Our target is a DUF6970 domain-containing protein from Bacteroidota, possibly just one domain of it, and our binder is an antibody Fv. Every structure and outcome here is a computational prediction, and none comes from an assay.

Here is the target: MQTLIKKFEAEKVQNPPRSIYSYTYKSKTVYYVTAPCCDFFTDLYDENCNLIGHPDGGFTGKGDMKMPDFEKEKSNEKLIWTDSRK

And here is the starting design: VH: QVQLQQSGAELMKPGASVKISCKATGYTLTSYSMEWVKQRPGHGLEWIGEINPYRGTTHYNEKFKGKATFTADKSSNTAYMQLSSLTSEDSAVYYCARKVTQGGIRWDYWGQGTSVTVSS VL: DIKMTQSPSSMYASLGERVTITCKASQDDGGWVNWFQQKPGKSPKTLIYRTDRLADGVPSRFSGSGSGQDYSLTISSLEYEDMGIYYCLQIDEESGTFGSGTKLEIK

In silico complex, binder last:
């Protein structure tokens, strides 16, 4: 996860600034990265920082529809990092 | 606390234009889309459209294309809807609402409404 | 265009009763259904999002269900403060469509 944070810190800050949350999902740790306003997909990463999908976001809020159960099944939310730049 | 404060009631003549404001407090306007809704007595709620204030893009219900125009002003943290060529059919209460698309799509805050009355 | 057929248009119920309000979409477009409450003289307030998720601060007596074309809002035990008009909303990729509303009166 630190490599991904360094990548984001090198990019132009998005609006709203990125936040990374960890969740337990299907007995595994996943990392949820918030998107900019307003019609962009969010990103979900597995424990090895591989992108595994886009659980929500977009105009309808449904993301890429690869994990429609994410919101119902996720647990153990922890804030990992927020981009402090404005 | 998040609030959407709309401009006051408007009494208008047919053929005029009116501009309704929706001032956001407690958050940065450009962080969320803003929805606009029409409510006529006895006619329920109608979606007019939305503005993405971050990109400046707009989406309109086909029924309201040419009637409504959305803008946003980052410096005053305020969204606007202009209604043109007013008729008695435009007499209604108009609402703004904030849309969240992350963590489940929802409209989480609504303005208090702006009454527009078009005299015949 | 999706049409949302909401029923009943109005209803009368007693305190403590179970109330169910339905919305039928004209087709299944994969959309999510939201439910709003509008109390007399107030702006709408979100009750349910994603068909069955309770919004923050909404009493647990409210619930939503449905799939495909058929959706419902249920109040398990009606309270006096629940009087008002209820709307469903389906959001697709390019638009949102409200149901016609259900006026809930209490006696």
């Amino acid at each position: 996860m630190q490599t991904l944070i360094k990548k984001f810190e090198a990019e132009k800050v998005q609006n709203p600034p990125r936040s990374i949350y960890s969740y337990t999902y299907k007995s595994k740790t996943v990392y949820y990265v918030t998107a900019p306003c307003c019609d962009f997909f969010t990103d979900l990463y597995d424990e090895n920082c591989n992108l595994i999908g886009h659980p929500d976001g977009g105009f309808t809020g449904k993301g890429d529809m690869k994990m429609p159960d994410f919101e119902k099944e996720k647990s153990n939310e922890k804030l990992i990092w927020t981009d402090s730049r404005k | 606390q998040v609030q959407l404060q709309q401009s006051g009631a408007e009494l208008m003549k047919p053929g005029a234009s009116v501009k309704i404001s929706c001032k956001a407090t407690g958050y940065t306007l450009t962080s969320y889309s803003m929805e606009w809704v029409k409510q006529r007595p006895g006619h329920g709620l109608e979606w007019i459209g939305e503005i993405n204030p971050y990109r400046g893009t707009t989406h309109y219900n086909e029924k309201f294309k040419g009637k409504a125009t959305f803008t946003a002003d980052k410096s005053s943290n305020t969204a606007y809807m202009q209604l043109s060529s007013l008729t008695s059919e435009d007499s209604a209460v108009y609402y703004c609402a904030r849309k969240v698309t992350q963590g489940g799509i929802r409209w989480d805050y609504w303005g208090q409404g702006t009454s527009v009355t078009v005299s015949s | 265009d999706i049409k949302m057929t909401q029923s009943p248009s109005s209803m009368y119920a007693s305190l403590g009763e179970r109330v169910t309000i339905t919305c039928k979409a004209s087709q299944d477009d994969g959309g999510w259904v939201n439910w709003f409450q509008q109390k007399p003289g107030k702006s709408p307030k979100t009750l349910i999002y994603r068909t069955d998720r309770l919004a923050d601060g909404v009493p647990s007596r409210f619930s939503g269900s449905g799939s495909g074309q058929d959706y419902s809002l249920t109040i398990s035990s009606l309270e006096y403060e629940d009087m008002g008009i209820y709307y469903c909303l389906q959001i697709d990729e390019e638009s949102g469509t409200f149901g016609s509303g259900t006026k809930l009166e209490i006696k």

Numbering runs sequentially along each chain, without any antibody scheme.

The antibody sits mostly on loops. Heavy-chain CDR-H1 and CDR-H2 cover target N15, P16 and C37 through F40. In CDR-H3, heavy-chain K99, T101, Q102 and G103 form hydrogen bonds with the target backbone, at A35, C38 and the loop from D56 to F59. The light chain reaches target K62, P68, E71 and K72.

## Variant 1

We begin with G to Y at light-chain position 31 and D to A at light-chain position 92, which probably leave the binder holding the target about as tightly. The tyrosine packs against target T60 and K62, while position 92 stays peripheral. Heavy-chain R55 loses its salt bridge to target D39, perhaps offsetting the gain. We keep the starting design.

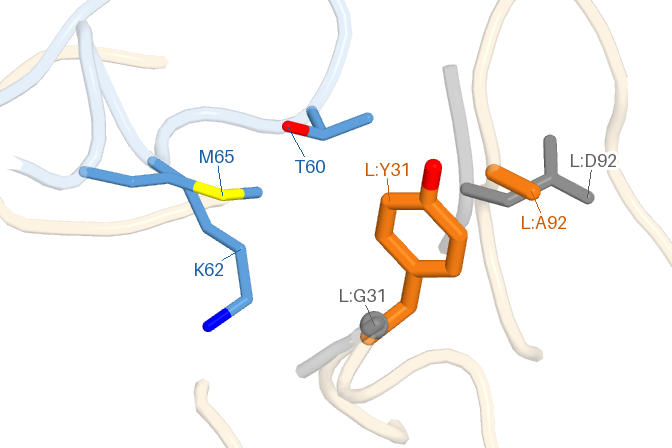
Light-chain G31Y and D92A near target T60 and K62, with old side chains gray, new ones orange and target residues blue. Only one of the repeated predictions is pictured each time, with dashes for its possible hydrogen bonds; only those that persist from model to model count as bonds in the text.

## Variant 2

With Q to R at heavy-chain position 102 and G to D at 103, the binder likely ranks below the current lead. Originally, Q102 packs on target A35 and T42, and the G103 backbone bonds to target D56. The variant cannot be placed reliably, so we can only guess that these charges suit the site poorly.

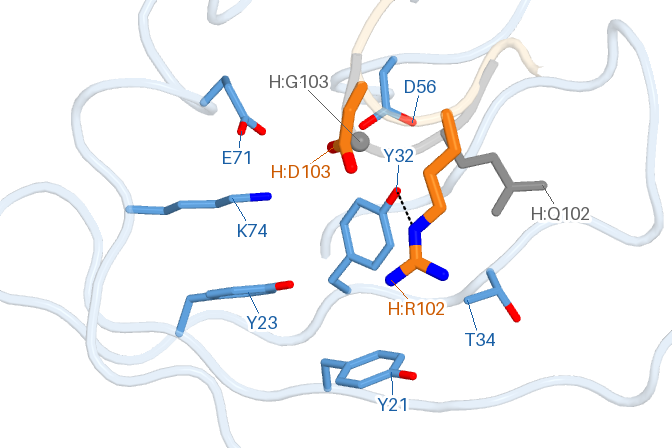
Heavy-chain Q102R and G103D near target Y32, T34 and D56.

## Variant 3

N to D at heavy-chain position 52 and I to L at 105 are predicted to boost binding. Position 52 still rests on target C38, while leucine, branching farther from the backbone, extends the packing from target T60 to G61. Heavy-chain K99 also replaces R55 as the salt-bridge partner of target D39. We cannot divide the credit, and both substitutions enter the new lead.

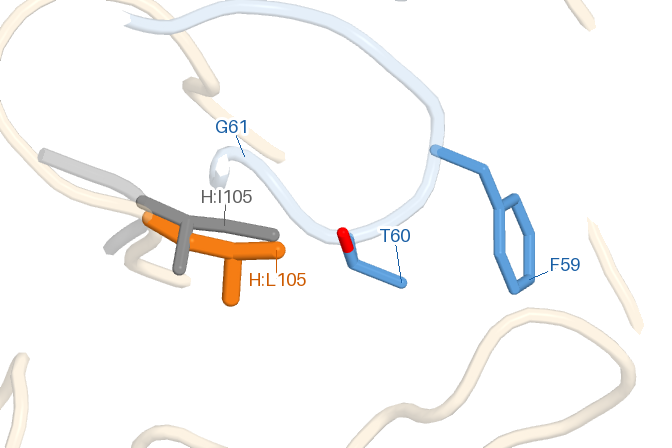
Heavy-chain I105L beside target F59, T60 and G61.

## Variant 4

D to N at light-chain position 29 and G to D at 30 probably leave binding about as tight. Asparagine keeps the backbone hydrogen bond to target K62 but gives up the salt bridge, and the new aspartate hardly reaches that lysine. The bridge seems dispensable here. The current lead stays.

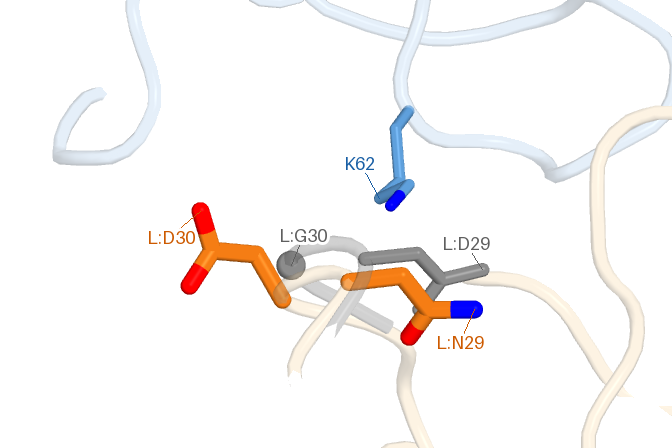
Light-chain D29N and G30D beside target K62.

## Variant 5

With T to Y at heavy-chain position 101 and D to Y at light-chain position 92, the binder likely ranks far below the current lead. The threonine had bridged two target loops, bonding to the backbones of C38 and G57, while D92 lay at the margin. Added bulk may be awkward in this design, but without a trustworthy pose we cannot blame either ring.

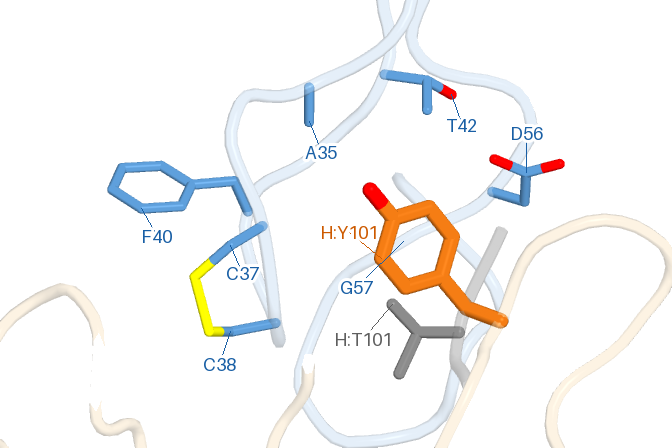
Heavy-chain T101Y, laid onto the earlier design's pose, among target C37, C38 and G57.

## Variant 6

Here, Q to P at heavy-chain position 102 and D to S at light-chain position 92 reduce predicted binding. Glutamine packed against target T42, whereas proline finds no steady partner, and position 92 remains marginal. The backbone bonds from heavy-chain T101 to target G57 and from heavy-chain G103 to target D56 also disappear. Proline restricts the backbone, so it may be distorting CDR-H3.

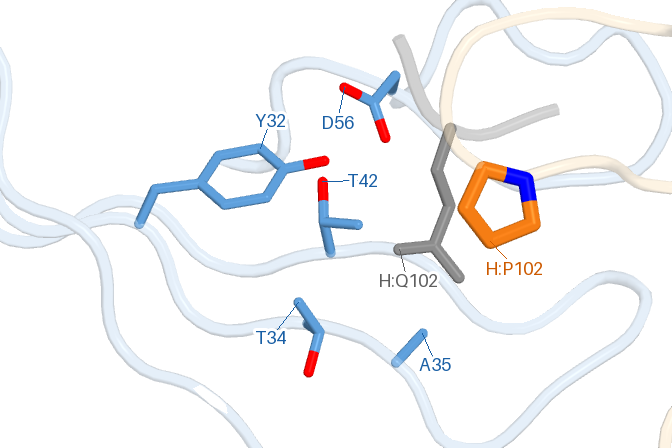
Heavy-chain Q102P near target A35, T42 and D56.

## Variant 7

S to Y at heavy-chain position 31 and Q to W at 102 probably make the binder grip more tightly. Position 31 trades a backbone bond with target C38 for packing on target N15 and P16, and proline rings make good partners for aromatics. The tryptophan only brushes target Y32, T42, D56 and G57. The contacts point toward the tyrosine without isolating it, and both go into the new lead.

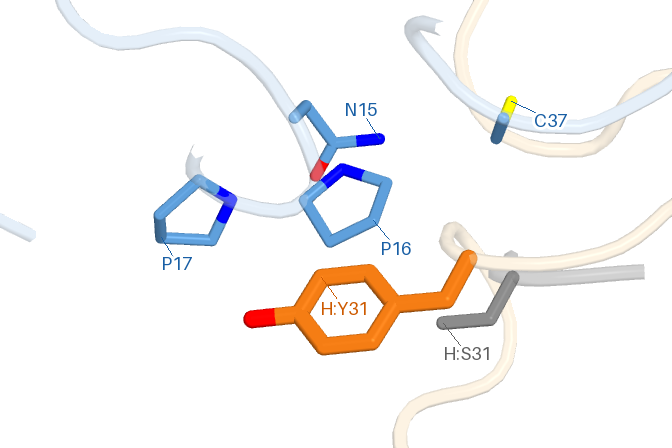
Heavy-chain S31Y beside target N15, P16 and P17.

## Variant 8

With E to R at heavy-chain position 50 and Y to E at 54, the binder likely falls far below the current lead. Locally, the chemistry looks attractive: arginine turns a repulsion with target D39 into a salt bridge, and E54 hydrogen bonds to target N15, where the tyrosine packed. But position 50 leaves target F59, and heavy-chain K99 loses its bonds to both D39 and F59. The arginine may be displacing that lysine.

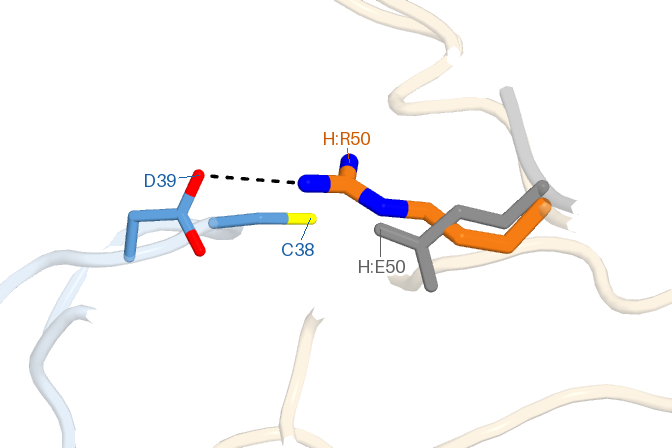
Heavy-chain E50R near target C38 and D39, with the old binder laid onto the new pose.

## Variant 9

T to N at heavy-chain position 101 and W to P at 102 are expected to weaken binding. Asparagine exchanges bonds with the target C38 and G57 backbones for bonds with D39 and G58. This time the proline does pack, on target A35, T42, D56 and G57. Yet heavy-chain K99 and G103 lose their bonds to target F59 and D56, again suggesting a disturbed loop.

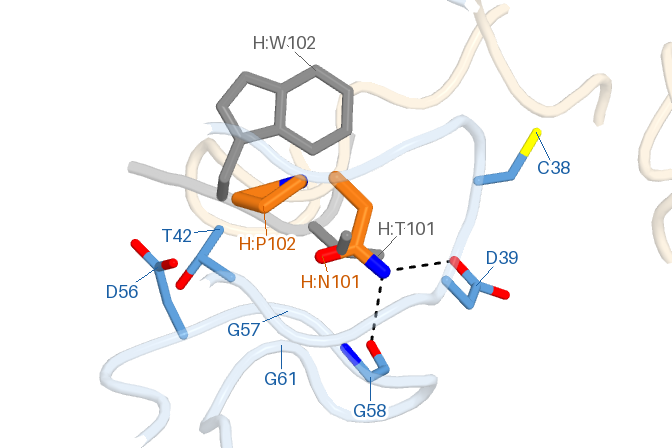
Heavy-chain T101N and W102P near target D39, T42, G57 and G58.

## Variant 10

Y to L at heavy-chain position 31 and T to D at 101 probably loosen binding a great deal. Leucine keeps target P16 but loses N15. Aspartate abandons the threonine's hydrogen bonds and puts a negative charge beside target D39, while heavy-chain K99 lets go of target F59. Repulsion and lost packing could both contribute.

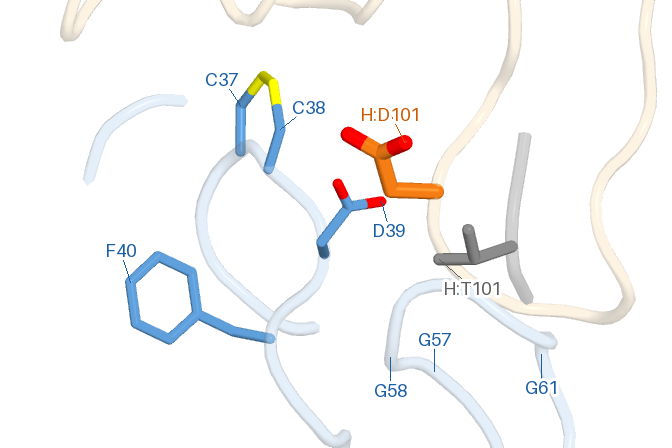
Heavy-chain T101D among target C38, D39 and G57.

## Variant 11

With H to S at heavy-chain position 59 and K to Q at 99, the binder likely ranks far below the current lead. Serine is too short to keep the histidine's packing on target F59. Neutral glutamine keeps neither the salt bridge to target D39 nor the bond to the F59 backbone. Both substitutions withdraw from the same phenylalanine, which may explain the size of the drop.

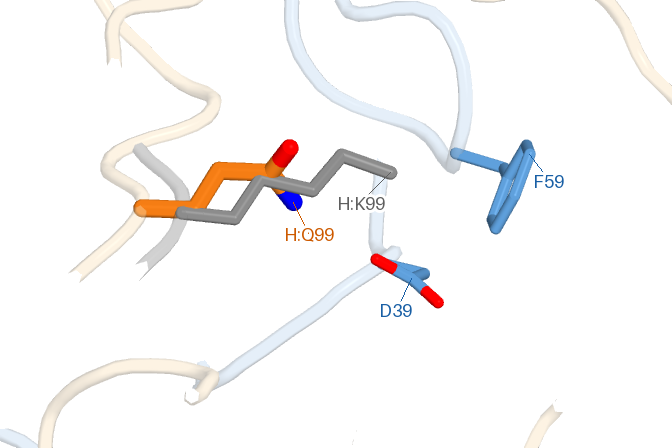
Heavy-chain K99Q near target D39 and F59.

## Variant 12

In this binder, S to G at heavy-chain position 33 and I to Y at light-chain position 91 strengthen predicted binding. The tyrosine keeps the packing on target F59 and T60, and adds a backbone hydrogen bond with target K62. Glycine largely vacates target C38, and heavy-chain E50 now packs there, clear of its repulsion with target D39. Heavy-chain K99 loses its salt bridge, so that pairing appears optional. We carry both substitutions forward.

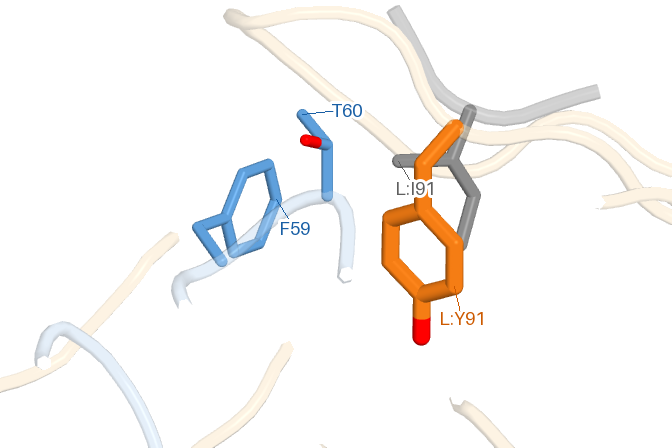
Light-chain I91Y beside target F59 and T60.

## Variant 13

D to L at heavy-chain position 52 and L to Y at 105 probably leave the binder far weaker. In the current lead, D52 only grazes target C37, C38 and F40, while L105 lies against target T60 and G61. A ring might crowd that loop, but no dependable pose emerges, so the cause stays open.

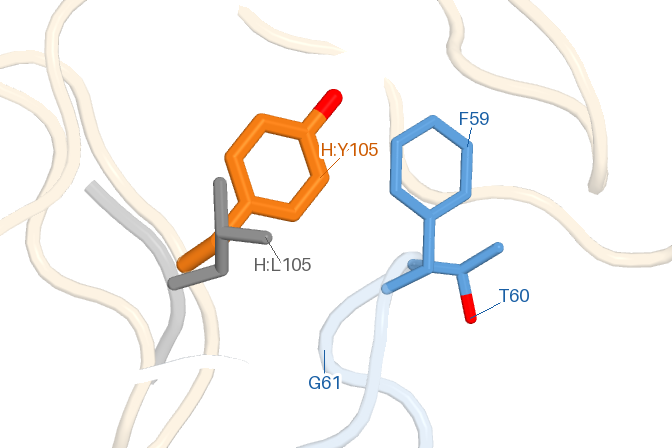
Heavy-chain L105Y beside target F59, T60 and G61.

## Variant 14

With T to S at heavy-chain position 57 and R to L at light-chain position 53, the binder likely ranks below the current lead. Position 57 scarcely meets target D39 either way. Leucine still packs against target E71 but cannot replace the arginine's salt bridge, which is the most plausible cost.

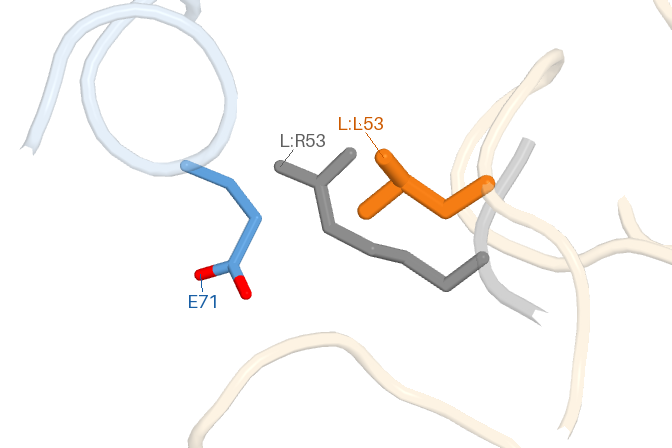
Light-chain R53L beside target E71.

## Variant 15

Y back to S at heavy-chain position 31, with S to T at light-chain position 95, lowers predicted binding. The tyrosine spans target N15, P16 and P17, while serine reaches only P16. Position 95 stays on the fringe of target F59. Together with the earlier leucine variant, this supports a broad ring at position 31.

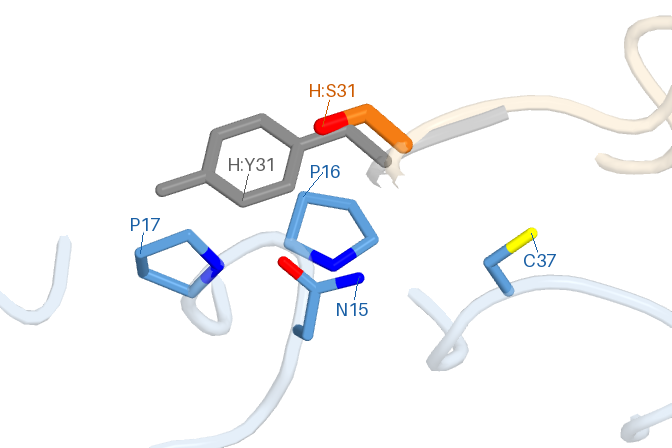
Heavy-chain Y31S beside target N15, P16 and P17.

## Variant 16

T to Y at heavy-chain position 101 and W to F at 102 probably leave binding about level. The tyrosine exchanges the backbone bond with target G57 for packing on target C38, D39 and F59. Phenylalanine leaves target Y21, keeps T34 and adds A35 and T42. So tyrosine can fit at 101, unlike what variant 5 might suggest, perhaps because its surroundings differ. The current lead stays.

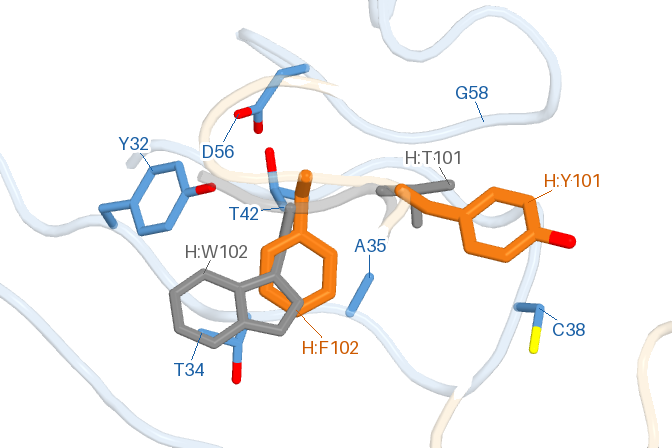
Heavy-chain T101Y and W102F near target T34, A35, C38 and T42.

## Variant 17

With Y to V at heavy-chain position 32 and T to H at 57, the binder likely drops below the current lead. Position 32 remains at the edge of target C37, and position 57 loses only a faint touch on target D39. These contacts do not explain the result, though the tyrosine may help support neighboring loops.

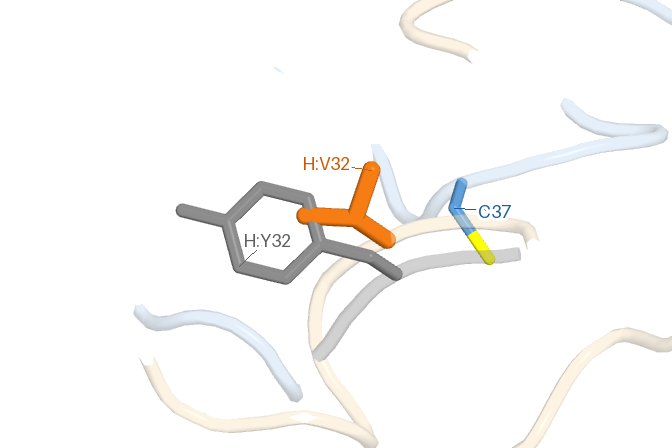
Heavy-chain Y32V near target C37.

## Variant 18

T to H at heavy-chain position 101 and W to Q at light-chain position 32 leave predicted binding essentially unchanged. Histidine keeps the backbone bond with target G57 and adds bonds to the target P36 and F40 backbones. Glutamine gives up the tryptophan's packing on target D56 but bonds to the G61 backbone. Gains and losses may cancel, and we keep the current lead.

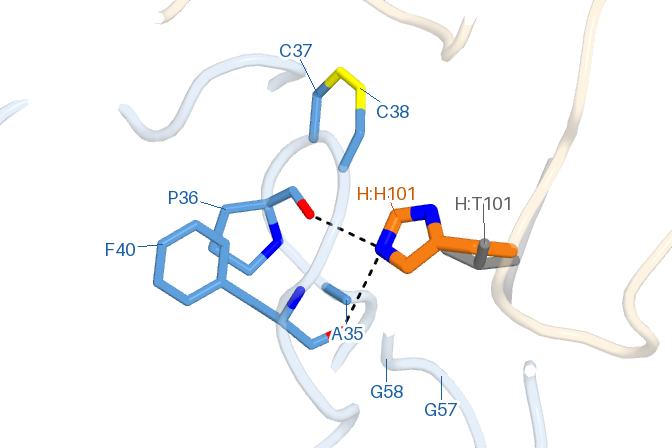
Heavy-chain T101H among target P36, C38, F40 and G57.

## What this target wants

The best design is variant 12, which is predicted to bind far better than the start, with a confidently modelled interface. It carries heavy-chain Y31, G33, D52, W102 and L105, and light-chain Y91.

Here is its sequence: VH: QVQLQQSGAELMKPGASVKISCKATGYTLTYYGMEWVKQRPGHGLEWIGEIDPYRGTTHYNEKFKGKATFTADKSSNTAYMQLSSLTSEDSAVYYCARKVTWGGLRWDYWGQGTSVTVSS VL: DIKMTQSPSSMYASLGERVTITCKASQDDGGWVNWFQQKPGKSPKTLIYRTDRLADGVPSRFSGSGSGQDYSLTISSLEYEDMGIYYCLQYDEESGTFGSGTKLEIK

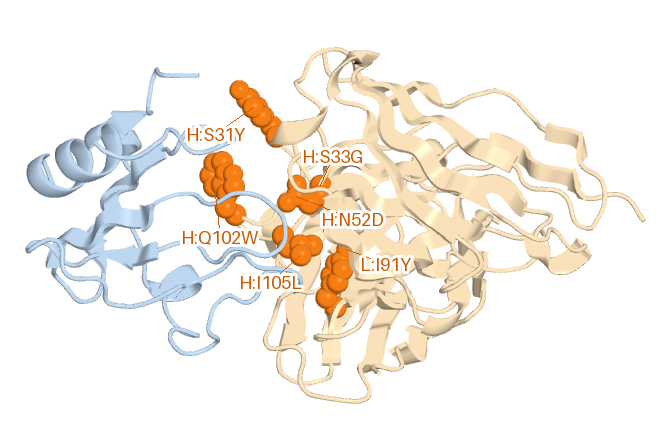
The final complex, with the target pale blue, the binder pale orange and side chains that differ from the start as orange spheres.

The predictions favor an aromatic ring at heavy-chain position 31, across target N15 through P17. They favor enclosing target F59 through G61 with heavy-chain E50, H59, K99 and L105 and light-chain Y91, with K99 bonding to the F59 backbone. Light-chain R53 offers a positive charge to target E71. Heavy-chain G33 and D52 belong to improving pairs, though neither is tested alone.

In CDR-H3, the predictions favor backbone bonds to target D56 and G57, with glycine at heavy-chain position 103 and an aromatic at 102. Heavy-chain position 101 accepts threonine, or histidine or tyrosine in some settings.

They disfavor variants with proline at heavy-chain position 102, an acid at 101 beside target D39, or new charges at 102 and 103. They also warn against gaining a salt bridge at the expense of the contacts around target F59.